Biochemist: The target is a bacterial HicB family antitoxin from a type II toxin-antitoxin system: METLLQVDIEELENGEYLVTSHDLADLIAQGRTVAEALEIAADLARKLYESYKDRELPVPPIFTQSKPLKKASIPVNIP

The starting nanobody, numbered sequentially, is: EVQLVESGGGLVQAGGSLRLSCVASGIITDNNILAWYRQPPGNERDWVATIFRTSTRYADSVKGRFTVSRDNAKNTLYLQMNSLEPEDTATYYCWDANRNIWGQGTLVTVSS

The predicted pose of the binder on its target:
């Protein structure tokens, strides 16, 4: 199942990007570009989901919701 | 096989401080996403703090009182806990998200 995780993106003083989410309080990712930070965030979200399942805990609601995605923006690195 | 071992727990009076350590048997770098969780008696395991690269994040209940840090040369994650309250009583676990491994936990008891 694919789910949409809402994230906040902040540029840090060192020029990297911090990704956090109100949907997952324990999600934190940082990357040199927005694309890298989002990739790390998605990977951590999957790991968090597996950790809830492994502990037999209720999964956060974001993992059981499905919303249609109609439009999106993607970060692109241009050399 | 990498293992995580927490230490530093114990009995402390409210208002006191403790520093927890989590030692990894393998290499820790800035690319490891490392976190502290805690499980109060009879309750579920709750997130406390995470450190990744230069960024840290804290649960609202511990902001301003707890500080997560690491020393990669020692393969160690730390949690400095100040102004402890009885509600902080729990078994504290460290987690390496990249390896998806947990420590055994260290018990912190905060008395009135």

Structural biologist: All structures and binding outcomes here are computed predictions, not measurements.

Biochemist: What does T50K+A97F do?

Structural biologist: Thr50 in CDR2 rests on target Ile28, and Ala97 in CDR3 grazes target Leu44 and Lys47. This mutant is expected to be a much weaker binder, with no reliable pose. Either larger side chain might crowd the interface.

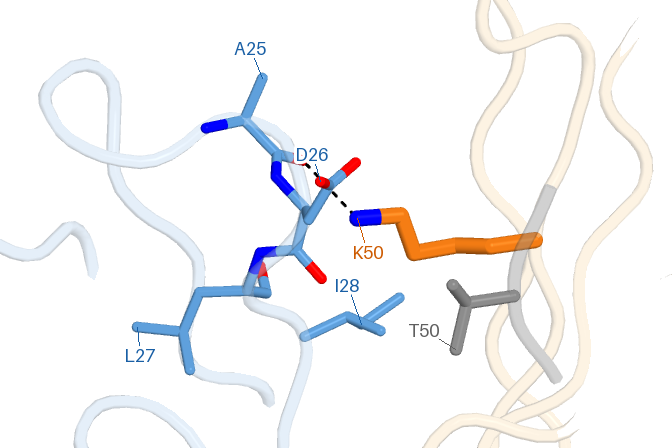
T50K near target Asp26 and Ile28, with the old side chain gray, the new one orange and target residues blue. Each close-up shows one of several predicted models, with close polar atoms joined by dashes; only those that persist from model to model count as bonds in the text.

Biochemist: And R57F+W95V?

Structural biologist: Arg57 in CDR2 lies against target Thr20 and Ile28, while Trp95 in CDR3 covers the target helix at Leu44, Lys47, Leu48 and Ser51. Expect a far weaker binder. Its placement is too uncertain to show why.

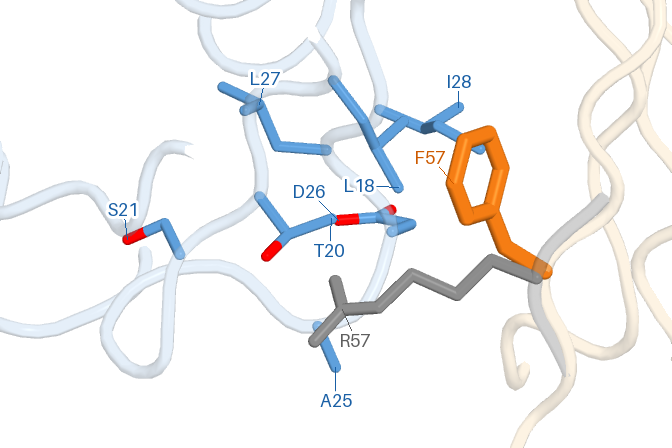
R57F overlaid on the earlier pose, near target Thr20 and Ile28.

Biochemist: What about R53G+A97D?

Structural biologist: Arg53 in CDR2 hydrogen-bonds to target Gln30's backbone and forms a salt bridge with target Glu36; Ala97 skims the helix. Again a much weaker binder is expected, without a dependable pose. Losing arginine's contacts or putting a charge near target Leu44 could be responsible.

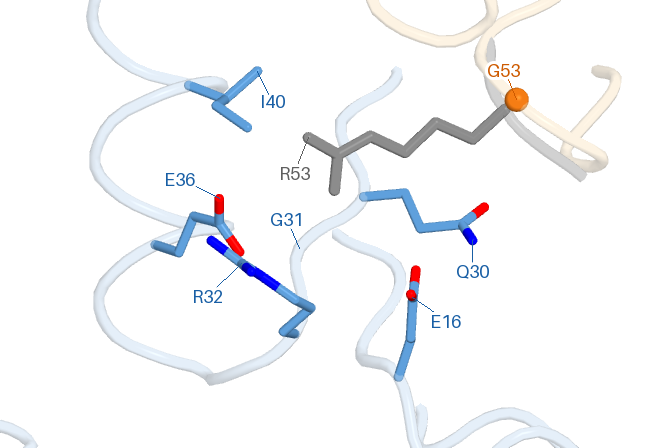
R53G overlaid on the earlier pose, near target Gln30 and Glu36.

Biochemist: Suppose we take F52L+W95F.

Structural biologist: Phe52 in CDR2 sits on target Ala29, Gln30 and Ile40, and Trp95 on the helix. The pair is expected to give a weaker binder. The pose is uncertain, but leucine may fill Phe52's hydrophobic site less well.

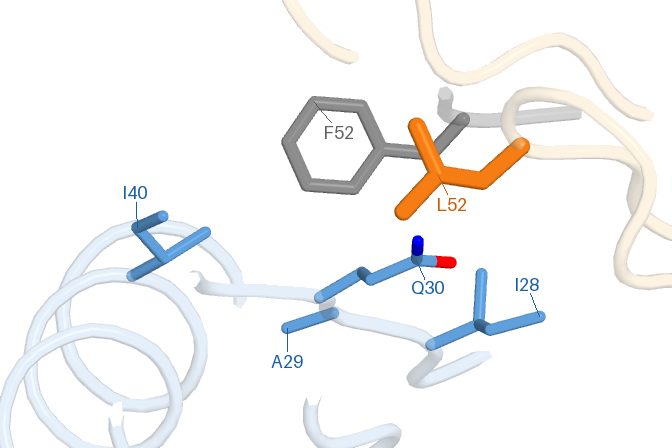
F52L beside target Ala29, Gln30 and Ile40.

Biochemist: How does I33F+R57K fare?

Structural biologist: Ile33 in CDR1 touches target Leu44, and Arg57 touches target Thr20 and Ile28. This is expected to be a stronger binder and becomes the template. Phe33 spans target Ile28 and Leu44, while Lys57 keeps Thr20 and hydrogen-bonds to target Ala25's backbone. Either the broader packing or the new bond could explain the gain.

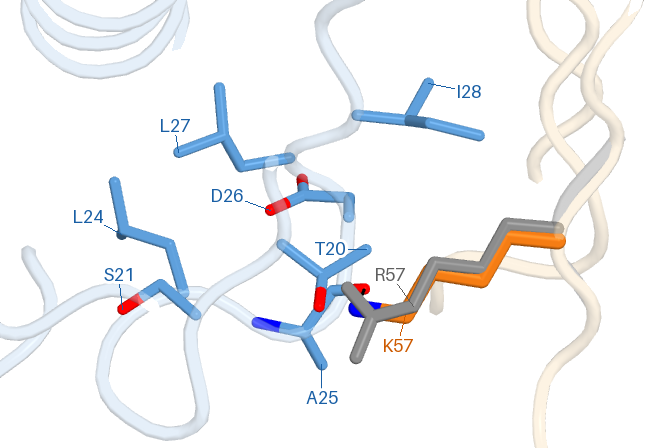
R57K near target Thr20, Ala25 and Ile28.

Biochemist: From there, R53H+K57M?

Structural biologist: Arg53 and Lys57 hydrogen-bond to the target backbone at Gln30 and Ala25, respectively. The expectation is a far weaker binder, with no trustworthy pose. Methionine cannot donate lysine's bond, and histidine may lack arginine's reach.

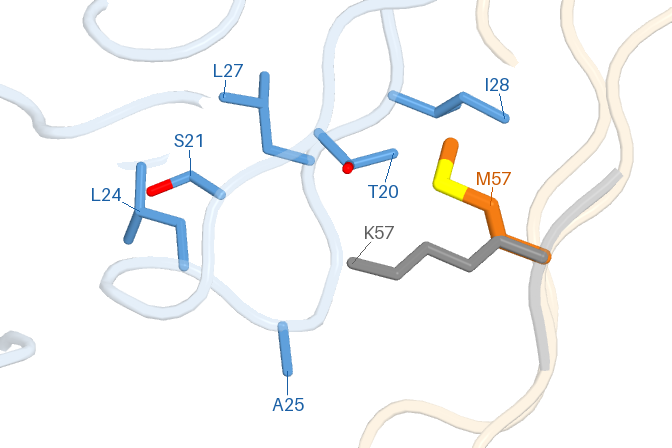
K57M overlaid on the earlier pose, near target Thr20 and Ala25.

Biochemist: What does T54E do alone?

Structural biologist: Thr54 in CDR2 hydrogen-bonds to target Gln30 through both backbone and side chain. The mutant is expected to be a weaker binder. Glu54 keeps one bond but approaches target Glu16, and binder Ser55 loses its backbone bond to Gln30. Charge repulsion probably unsettles the loop.

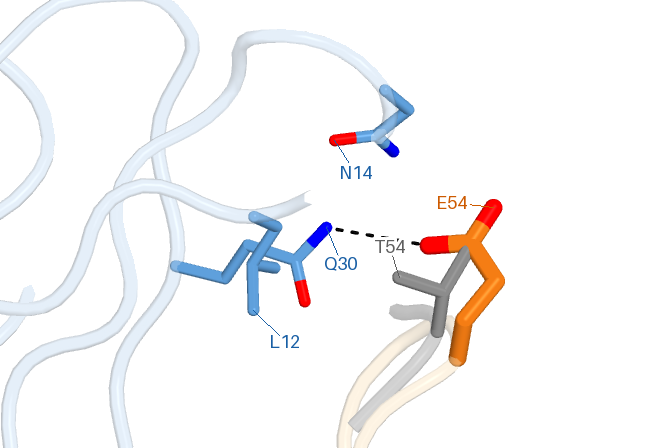
T54E near target Asn14 and Gln30.

Biochemist: And F33V+S55N?

Structural biologist: Phe33 bridges target Ile28 and Leu44; Ser55 in CDR2 touches Ile28 and bonds twice to target Gln30. Here we expect a much weaker binder, with no settled pose. Valine may be too short to bridge, or asparagine may disturb the bonding.

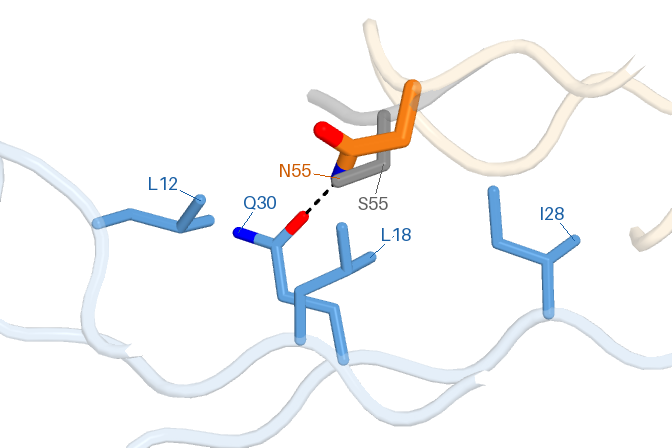
S55N beside target Ile28 and Gln30.

Biochemist: What happens with R53H+K57L?

Structural biologist: This replaces the same two side chains that bond to target Gln30 and Ala25. It is expected to be a far weaker binder, with no clear placement. Both mutants carrying His53 also lose Lys57, so the effects cannot be separated.

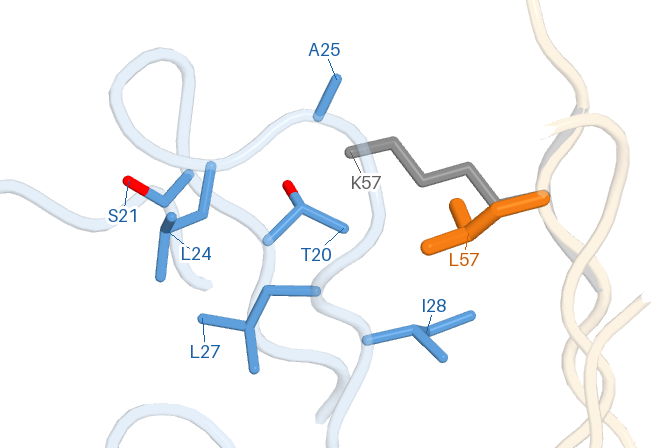
K57L overlaid on the earlier pose, near target Thr20 and Ala25.

Biochemist: How about F52I+S55D?

Structural biologist: Phe52 covers target Ala29, Gln30 and Ile40, and Ser55 bonds to Gln30. A much weaker binder is expected, again without a credible pose. Isoleucine may underfill the ring's site, and aspartate may suit this rather acidic region poorly.

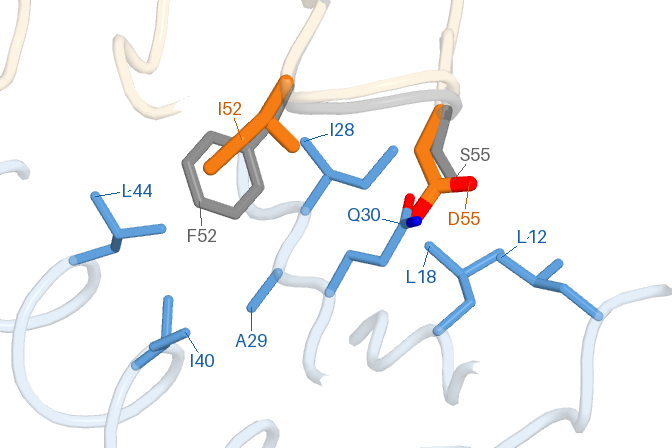
F52I+S55D overlaid on the earlier pose, near target Gln30 and Ile40.

Biochemist: What of F33W+A97L?

Structural biologist: Phe33 contacts target Ile28 and Leu44, while Ala97 just brushes target Lys47. Expected to be a stronger binder, this mutant becomes the template. Trp33 adds target Asp26 and Leu48, plus a hydrogen bond to Ile28's backbone. Leu97 nestles against Lys47 and Leu48, and binder Asn100 switches its bond from target Asp54 to Ser51. Fuller coverage of the hydrophobic helix face is the likely reason.

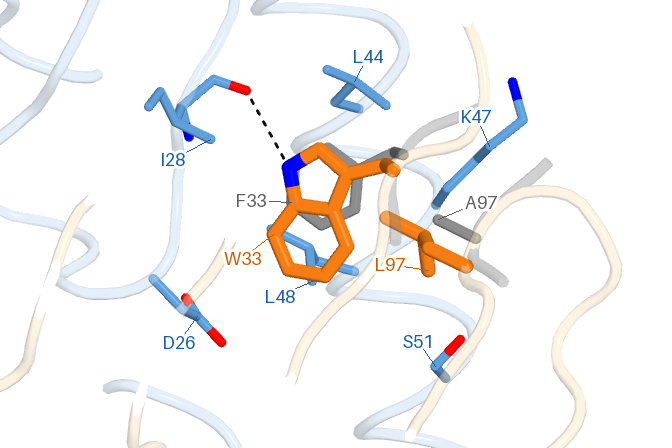
F33W+A97L near target Ile28, Leu44, Lys47 and Leu48.

Biochemist: On that template, W33E+T50L?

Structural biologist: Trp33 touches target Asp26, Ile28, Leu44 and Leu48, and Thr50 touches Ile28. The result is expected to be a weaker binder. Glu33 retains only Ile28, Leu50 contacts Asp26 and Ile28, and binder Arg53 loses its bond to target Gln30. Uncovering the target leucines probably outweighs the added contacts.

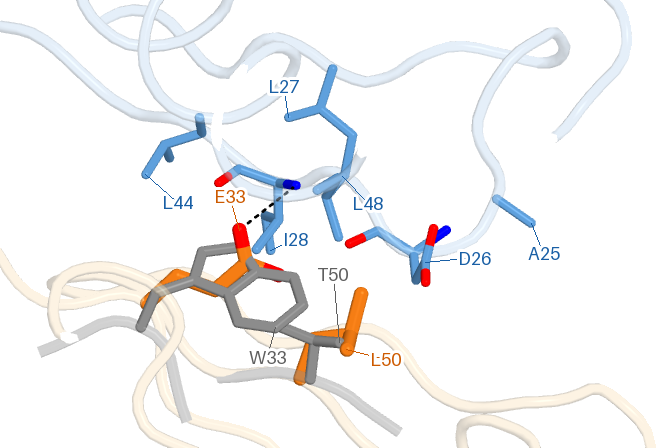
W33E+T50L near target Asp26, Ile28, Leu44 and Leu48.

Biochemist: And T50S+L97T?

Structural biologist: Thr50 leans on target Ile28, and Leu97 on target Lys47 and Leu48. Expect a weaker binder. Ser50 bonds to target Asp26's backbone but leaves Ile28, while Thr97 keeps only Lys47. Both give up nonpolar contact, which the bond apparently cannot repay.

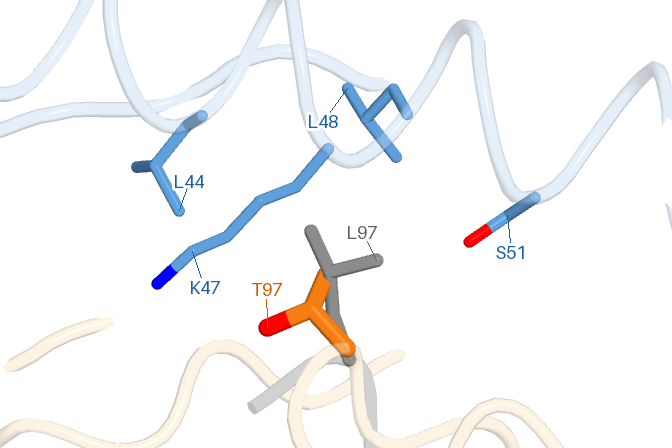
L97T beside target Lys47 and Leu48.

Biochemist: What does S55T+W95Y change?

Structural biologist: Ser55 touches target Ile28 and bonds to Gln30; Trp95 now lies on target Leu48 and Ser51. This is expected to be a comparable binder, so the template stays. Thr55 gains target Leu12 and Leu18 but loses Ile28 and its backbone bond to Gln30. Tyr95 exchanges packing for a bond to Ser51. The trades may cancel.

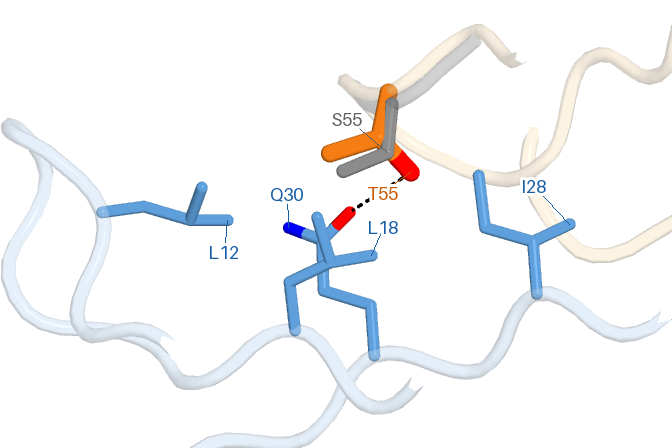
S55T near target Leu12, Leu18 and Gln30.

Biochemist: What about W95L alone?

Structural biologist: It removes the ring resting on target Leu48 and Ser51. The mutant is expected to be a stronger binder and is carried forward. Leu95 scarcely reaches Ser51, but binder Asn100 gains a hydrogen bond to target Asp54, and binder Trp102 one to Ser51. The smaller residue may let those neighbors settle against the helix.

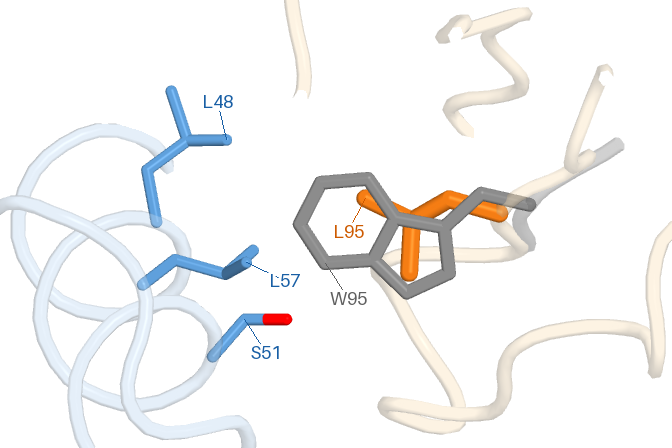
W95L near target Leu48 and Ser51.

Biochemist: And W33F on this template?

Structural biologist: Trp33 contacts target Asp26, Leu44 and Leu48 and bonds to Ile28's backbone. An equally strong binder, roughly, is expected, and tryptophan stays. Phe33 loses that bond but covers target Leu27, Leu44 and Leu48. Aromatic packing seems to matter more than the bond, hinting that Leu97 contributed to the earlier gain.

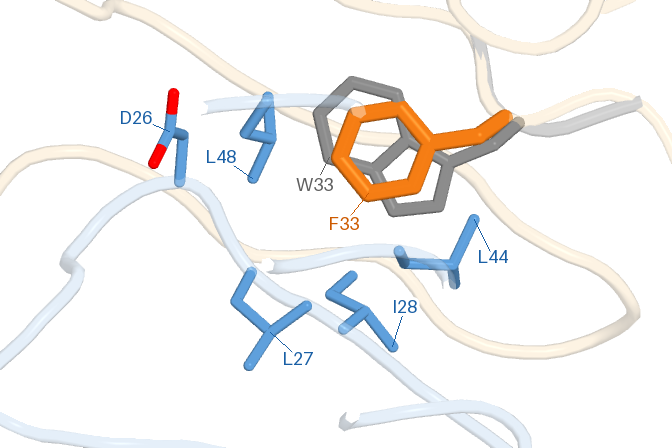
W33F near target Leu27, Leu44 and Leu48.

Biochemist: How does K57R+L97G fare?

Structural biologist: Lys57 touches target Thr20 and Ile28 and bonds to Ala25's backbone; Leu97 covers target Lys47 and Leu48. It is expected to be a much weaker binder. Arg57 only grazes target Asp26, Gly97 makes no lasting contact, and binder Phe52 and Trp102 lose target Leu44 and Ser51, respectively. Releasing both anchors probably shifts the binder.

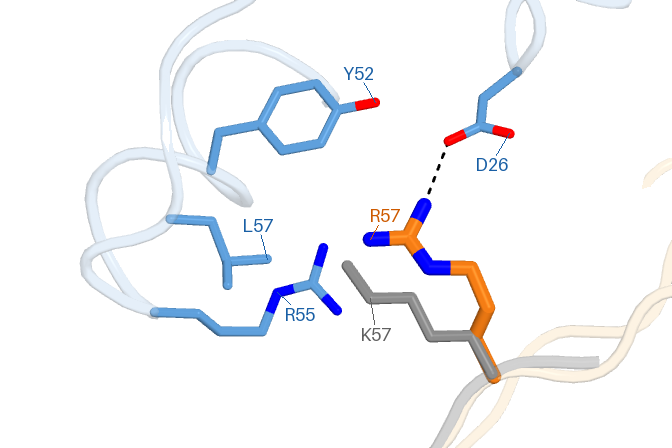
K57R with the old binder overlaid on the new pose, near target Asp26 and Arg55.

Biochemist: Which design comes out best overall?

Structural biologist: The template carrying I33W+R57K+W95L+A97L has a confidently modelled interface and is expected to be a much stronger binder than the start: EVQLVESGGGLVQAGGSLRLSCVASGIITDNNWLAWYRQPPGNERDWVATIFRTSTKYADSVKGRFTVSRDNAKNTLYLQMNSLEPEDTATYYCLDLNRNIWGQGTLVTVSS

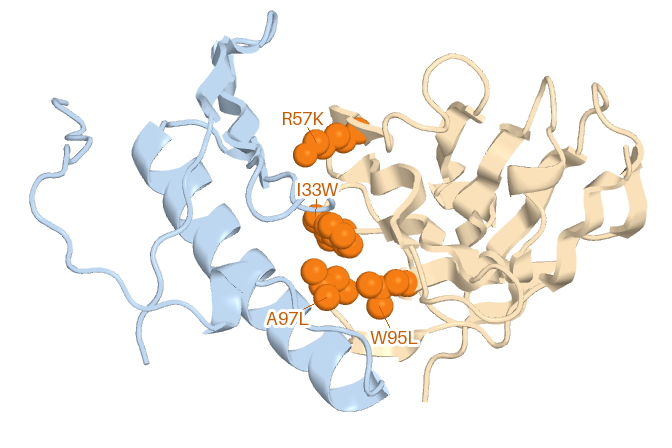
The final complex, target pale blue and binder pale orange, with side chains changed from the start as orange spheres.

Biochemist: So what does this target want from a binder?

Structural biologist: The predictions favor hydrophobic cover for its helix around Leu44 and Leu48: tryptophan or phenylalanine at binder position 33, and leucine at 97. At 95, leucine is preferred to tryptophan, apparently making room for binder Asn100 and Trp102 to bond to the helix.

Along the target's Ala25 to Gln30 stretch, they favor binder Thr50 and Phe52 for packing, Arg53, Thr54 and Ser55 for hydrogen bonds to Gln30, and Lys57 for its bond to Ala25. Framework Tyr37 and Trp47, never varied, contact target Asp26.

They disfavor glutamate at binder position 54. Less certainly, since these edits come in pairs, they also disfavor small or acidic residues at 33 and 97, losing the ring at 52, and removing the positive side chains at 53 and 57.